**Binder Side Chains at the F64 Loop of a Sphingomonadales DNA Repair Protein**

The most distinctive residue of this site is a phenylalanine exposed on a loop, with charged residues close by on either side. It belongs to the methylated-DNA--[protein]-cysteine S-methyltransferase of Sphingomonadales, a repair protein that moves alkyl groups from damaged DNA onto one of its own cysteines. Structures and outcomes alike are computed, not measured: each verdict on binding is a prediction that rests on a modelled interface.

Target sequence: MCAVPATARIETPIGMIELVAVGDALTSVRIFPETGNEWAHRQNSALECAVDQMRAYFAGQRKFFDLPLESAASQEAHQMRCAIAAIPFGETATYGAVAQRVGTIPRAIGQACKINPFPIIIPCHRVISSSGREYYSAGAGPETKAWLIDFEAVHSHGIRTRLL

Starting minibinder: QSHIDFPSLSDEELLKLDLNLPYERIYDLKKKNGSLSEEEKKEKSALVEKITKLVTKKAPKHKEYYEMVYEQMMYLIN

Backbone model:
Amino acid sequence: MCAVPATARIETPIGMIELVAVGDALTSVRIFPETGNEWAHRQNSALECAVDQMRAYFAGQRKFFDLPLESAASQEAHQMRCAIAAIPFGETATYGAVAQRVGTIPRAIGQACKINPFPIIIPCHRVISSSGREYYSAGAGPETKAWLIDFEAVHSHGIRTRLL
Amino acid sequence: QSHIDFPSLSDEELLKLDLNLPYERIYDLKKKNGSLSEEEKKEKSALVEKITKLVTKKAPKHKEYYEMVYEQMMYLIN
Repeated sequence: MCAVPATARIETPIGMIELVAVGDALTSVRIFPETGNEWAHRQNSALECAVDQMRAYFAGQRKFFDLPLESAASQEAHQMRCAIAAIPFGETATYGAVAQRVGTIPRAIGQACKINPFPIIIPCHRVISSSGREYYSAGAGPETKAWLIDFEAVHSHGIRTRLL
Repeated sequence: QSHIDFPSLSDEELLKLDLNLPYERIYDLKKKNGSLSEEEKKEKSALVEKITKLVTKKAPKHKEYYEMVYEQMMYLIN
């Protein structure tokens, strides 16, 4: 009776990524920093599309994810997603700058990033601290965030964000 | 061939298009900021029109997602 989730785990440069779809939309993305074997459980065309797009992203062949996502829990959460998603590939914005666009405080953006069910696709890794100390709740934490930021910088200009 | 002639796309072609393609094109046009040819300026204007139409036609299903898509594309364009 209930819609049944379809799940895949794929190997990427940042570890294993789990993608879950129900019906025609993604419901979660999770990043596990350790390696393992790839697998999939149940066939689902939205899941297959998501896997293909995630592989293309890490291959440097995709900057935008064309994947319907499960709706946000509230209009407020939706507005935060939009503000985060608006940060272009290879760019970053501070928590304060994103908060200003929404009309909220930086802590609220931080919480939205912490509970983000779609890391990478909703690019909370692009939201950075003005204090120099970074936070990231996915993968290996700040190291995974730094990797994603550098990866995108390389594929936008061929220059690393920190050094080159 | 990496260039798509966005002004010439039909509505049917647009609805089937992988949105990464217009995103990548907008991204490239943004990097040229202020250096666009007259053809590139026309292309940018056409992309704005096509994306607006695309979101309107796709939105009945996954409305919230396509609102987010629209915001992403328009932010990048502007």

The phenylalanine is F64 of the target, flanked by R62, K63 and D66. In the starting model, binder helix 2 approaches this loop with L19, N20, Y23, E24 and Y27, while V69, Q72 and M73 of helix 4 rest against F64 itself. Further along helix 4, E64 reaches S71, A72 and H78 of the target, Y65 follows the stretch from F65 to L69, M68 covers R81, C82 and A85, and Y75 sits against A86, P88 and R101. Each variant below is compared with the working design, the best one found up to that point.

The first variant carries two replacements in the binder, V55R in helix 3 and E64K in helix 4. Its predicted affinity shows a large loss, and the working design stays as it is. V55 has no steady contact with the target, whereas E64 touches S71 and H78 and its side chain hydrogen-bonds to the backbone of A72. Neither new side chain is placed reliably in the model. The reversed charge at position 64 may contribute, but the pair alone cannot show which replacement matters.

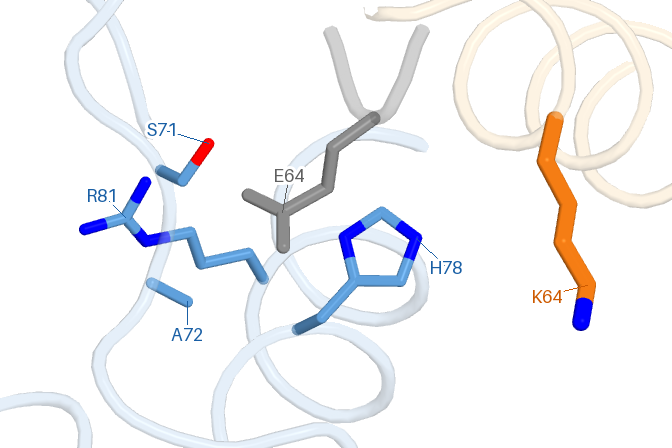
Close-up of E64K laid onto the earlier design's pose, with the old side chain gray, the new one orange, and target residues S71, A72, H78 and R81 blue. Throughout, dashed lines are the polar contacts of just the one model drawn; a bond that most other predictions lack is treated as absent in the text.

The next variant is E24Q, in helix 2. The bottom line is that binding is predicted to be essentially unaffected, so E24 stays in the working design. E24 forms a salt bridge with K63 of the target and lies against its side chain. Q24 gives up the charge but keeps the contact and hydrogen-bonds to K63. A plausible reading is that a polar partner for this lysine serves about as well as a charged one.

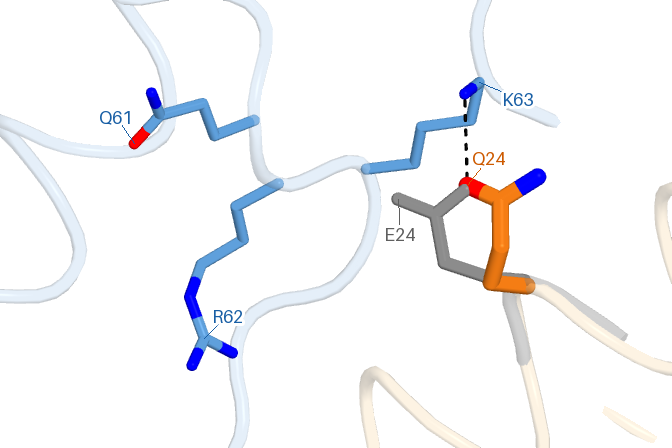
Close-up of E24Q, with target residues Q61, R62 and K63 drawn.

E64K follows as a single replacement. With the working design as the baseline, it is predicted to lower affinity for the target by a wide margin, and it is not kept. The glutamate's contacts with S71 and H78, and its hydrogen bond to the backbone of A72, have no dependable substitute, because the model does not settle where K64 goes. Swapping a negative side chain for a positive one probably suits this spot poorly.

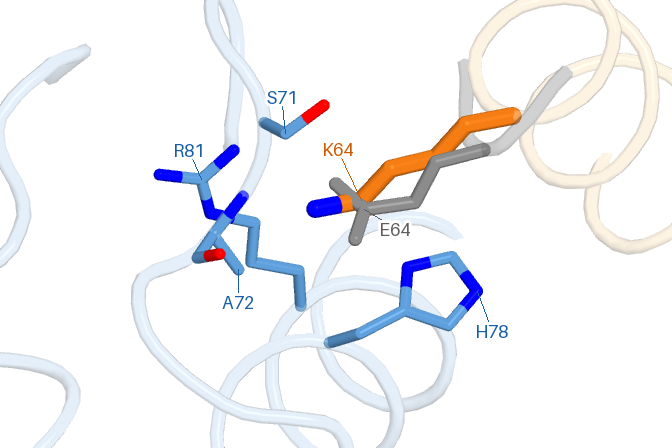
Close-up of E64K laid onto the earlier design's pose, with target residues S71, A72, H78 and R81 drawn.

V55R is then modelled alone. The variant shows a large loss in predicted affinity, and V55 remains. Neither the valine nor the arginine that replaces it makes a steady contact with the target, so the interface gains nothing visible from the new charge. The contacts do not explain why the predicted loss is so large.

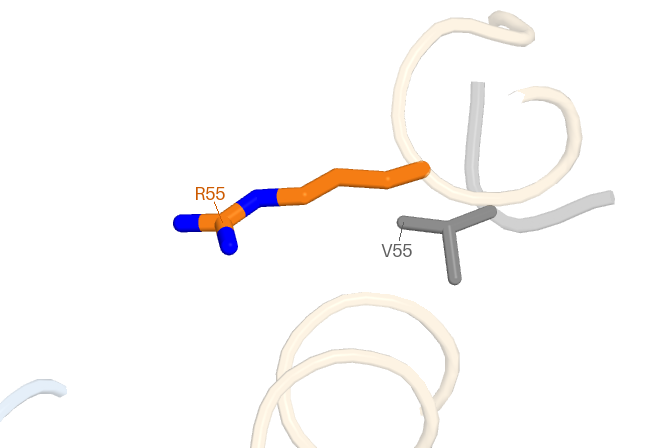
Close-up of V55R, the old binder laid onto the new pose, with no target residue close enough to be drawn.

Y27E changes a tyrosine in the middle of helix 2. The bottom line is much poorer predicted binding, and Y27 is retained. This tyrosine lies against K63, F89 and S156 of the target, and its side chain hydrogen-bonds to the backbone of F89. E27 has no reliably modelled position. Glutamate lacks the aromatic ring that covers these residues, which is a likely reason for the loss.

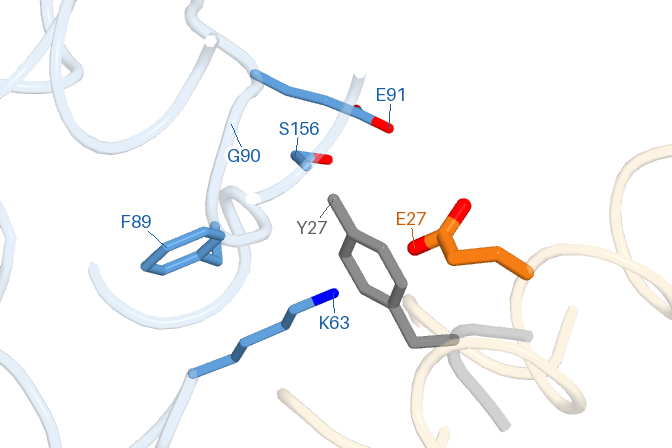
Close-up of Y27E, with target residues K63, F89, G90, E91 and S156 drawn.

L17A shortens a side chain in the loop just before helix 2. Against the working design as baseline, it is predicted to lower affinity markedly, and L17 stays. The leucine only grazes D66 of the target, and the placement of A17 is uncertain. So slight a contact does not account for so large an effect, and the model leaves the cause open.

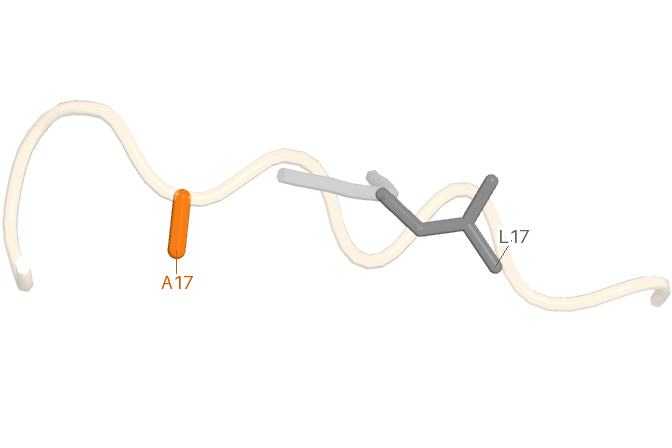
Close-up of L17A laid onto the earlier design's pose, with no target residue close enough to be drawn.

The next variant combines E24Q with S45T, the latter in helix 3. Its predicted affinity shows a plain gain, and both replacements are carried forward, so the working design now has Q24 and T45. Q24 again hydrogen-bonds to K63 and rests against it, while position 45 has no steady target contact before or after. E24Q alone is predicted to change little, so the gain appears to need T45, either by itself or together with Q24. The contacts do not say how.

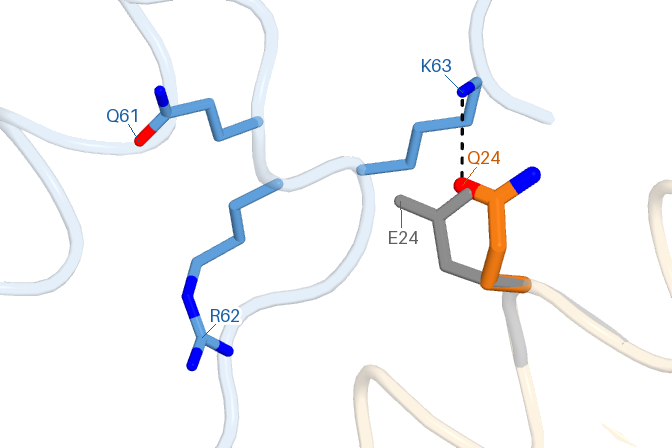
Close-up of E24Q, with target residues Q61, R62 and K63 drawn.

L19Y and Y23N come together, both in helix 2. The bottom line is much poorer predicted binding, and neither is kept. L19 touches F64 and D66; Y19 keeps the backbone hydrogen bond to D66 but no longer reaches F64. Y23 touches K63 and F64 and hydrogen-bonds through its side chain to the backbone of F89; N23 keeps only the contact with F64. Hydrogen bonds from N20 and Q24 to K63, and from K31 to S156, also vanish, while Y27 and L76 newly meet F64 and Y65 meets D66. The smaller, non-aromatic N23 may be part of the problem, but the two effects cannot be separated.

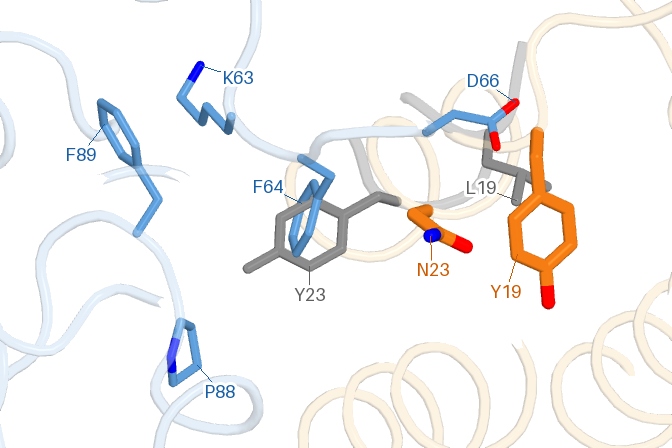
Close-up of Y23N and L19Y, with target residues K63, F64, D66, P88 and F89 drawn.

V55R is now placed in the working design that carries Q24 and T45. With that design as the baseline, it is predicted to raise affinity for the target, and R55 is carried forward. V55 has no steady target contact, whereas R55 forms a salt bridge with D66, although K31 loses its hydrogen bond to the backbone of S156. The pairing of opposite charges probably helps. The same replacement in the starting design finds no such partner and is predicted to be harmful, so its value depends on the surrounding design, for reasons the contacts do not reveal.

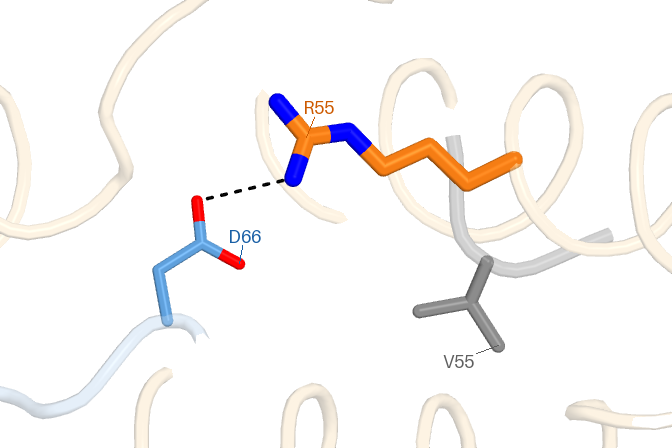
Close-up of V55R, the old binder laid onto the new pose, with target residue D66 drawn.

E64H returns to helix 4. The variant's predicted affinity is at parity, and E64 stays in the working design. There, E64 hydrogen-bonds to S71 and to the backbone of A72 and lies against S71 and H78. H64 keeps only the contact with H78. Those hydrogen bonds therefore seem dispensable, perhaps because the histidine ring still offers a polar surface to H78.

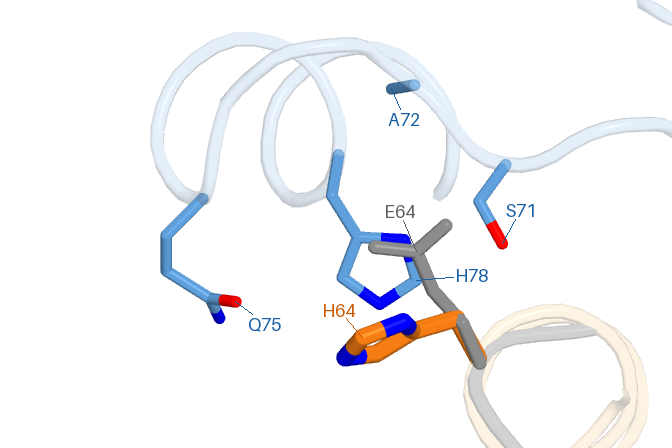
Close-up of E64H, with target residues S71, A72, Q75 and H78 drawn.

Y65F and Y75F each remove a hydroxyl group from a helix 4 tyrosine. The bottom line on the pair is much poorer predicted binding, and both tyrosines remain. The binder's Y65 hydrogen-bonds through its side chain to the backbone of the target's F65 and L67; its phenylalanine replacement still covers much of that stretch but cannot make those bonds. At position 75, the contacts with A86, P88 and R101 are unchanged. This points towards the lost polarity at position 65, though only as an inference. Other contacts shift too: L19 leaves F64, Y23 leaves K63 and N20 loses a bond to K63, while K31 and K58 gain salt bridges with E91 and D66.

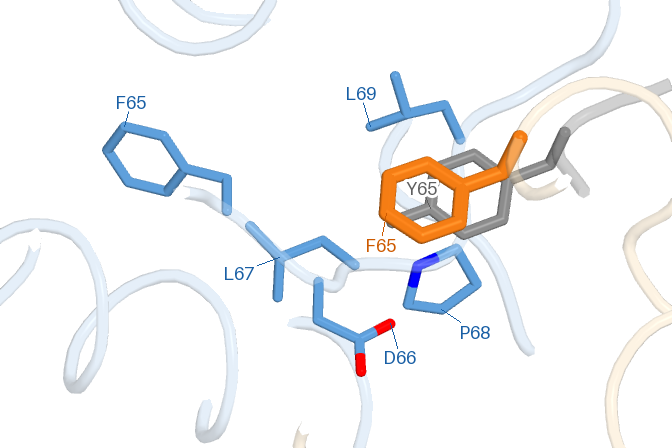
Close-up of Y65F, with target residues F65, D66, L67, P68 and L69 drawn.

E64L puts a greasy side chain at the position just seen with histidine. Relative to the working design, it is predicted to lower affinity by a wide margin, and E64 is kept. The hydrogen bonds to S71 and A72 and the contact with H78 give way to a leucine whose position is unclear. Since H64 also lacks those hydrogen bonds yet is predicted to hold its own, the loss of all polarity may be what hurts here.

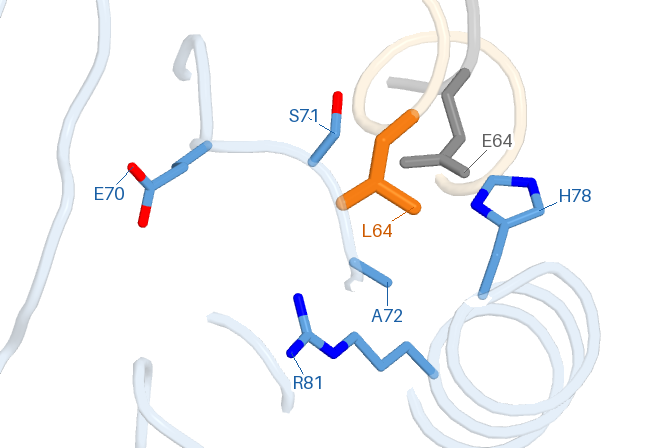
Close-up of E64L, with target residues E70, S71, A72, H78 and R81 drawn.

N20H alters the helix 2 residue that faces the charged loop. The variant is predicted to suffer a large loss of affinity, and N20 stays. The asparagine touches R62 and F64, and its side chain hydrogen-bonds to the backbone of K63 and F64. H20 cannot be placed with any certainty. The bulkier ring may fit poorly where the compact amide sits.

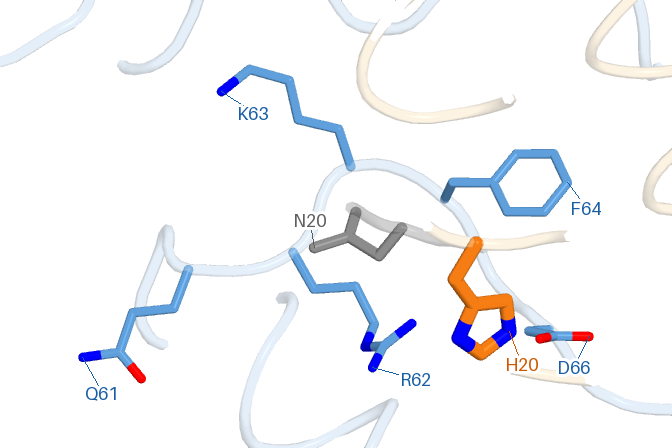
Close-up of N20H laid onto the earlier design's pose, with target residues Q61, R62, K63, F64 and D66 drawn.

E71G strips the side chain from a helix 4 position. The bottom line is much poorer predicted binding, and E71 is retained. E71 rests against C82 of the target, and G71, having no side chain, cannot. The disturbance spreads: Y23 loses its bond to F89, Q24 its bond to K63 and R55 its salt bridge with D66, while K31 gains one with E91.

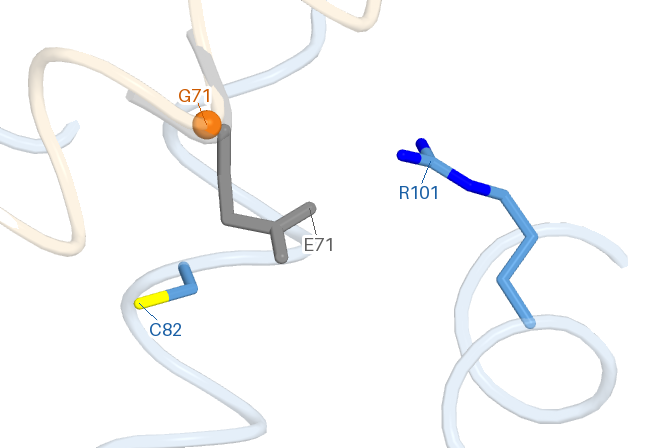
Close-up of E71G, with target residues C82 and R101 drawn.

The last variant pairs Y27N in helix 2 with M68L in helix 4. With the working design as baseline, the pair is predicted to lower affinity greatly, and neither is kept. Y27 covers K63, F89 and S156 and bonds to the backbone of F89; M68 lies over R81, C82, A85 and I122. Neither replacement has a trustworthy position. N27, like E27, lacks an aromatic ring, which may be enough to explain the loss, but the part played by L68 is unknown.

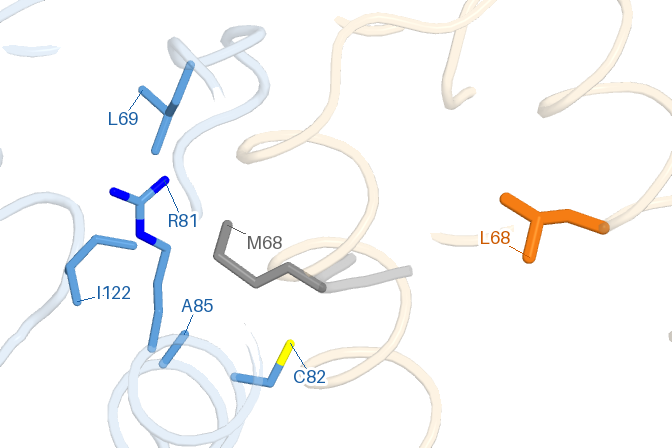
Close-up of M68L laid onto the earlier design's pose, with target residues L69, R81, C82, A85 and I122 drawn.

The best design overall is the starting minibinder with E24Q, S45T and V55R, and it is predicted to bind far better than the start.

Final design: QSHIDFPSLSDEELLKLDLNLPYQRIYDLKKKNGSLSEEEKKEKTALVEKITKLRTKKAPKHKEYYEMVYEQMMYLIN

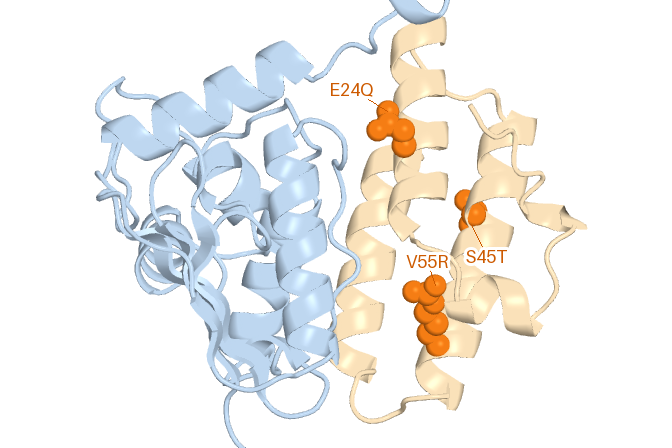
The whole final complex, with the target pale blue, the binder pale orange, and the side chains that differ from the start shown as orange spheres.

For this target, the predictions favor a binder that surrounds F64 with nonpolar side chains and meets the charged loop beside it with polar ones. At position 20 they favor a compact asparagine over histidine. At 24, a side chain that can hydrogen-bond to K63 is enough, charged or not. At 27 they favor an aromatic residue that also bonds to the backbone of F89; glutamate fails there, and asparagine fails in a pair. At 64 they tolerate glutamate or histidine but not lysine or leucine. At 71 they favor a real side chain over glycine, and at 17 leucine over alanine, though the contacts leave the latter unexplained.

Some lessons keep their doubt. Tyrosines at 23 and 65 look valuable for their hydrogen bonds to the target's backbone, and methionine at 68 for its broad nonpolar contact, but each was changed only alongside another residue. An arginine at 55 is favored as a partner for D66 only in the design that already has Q24 and T45. The benefit that comes with T45 is a reminder that a residue far from the target can matter in ways its contacts do not show.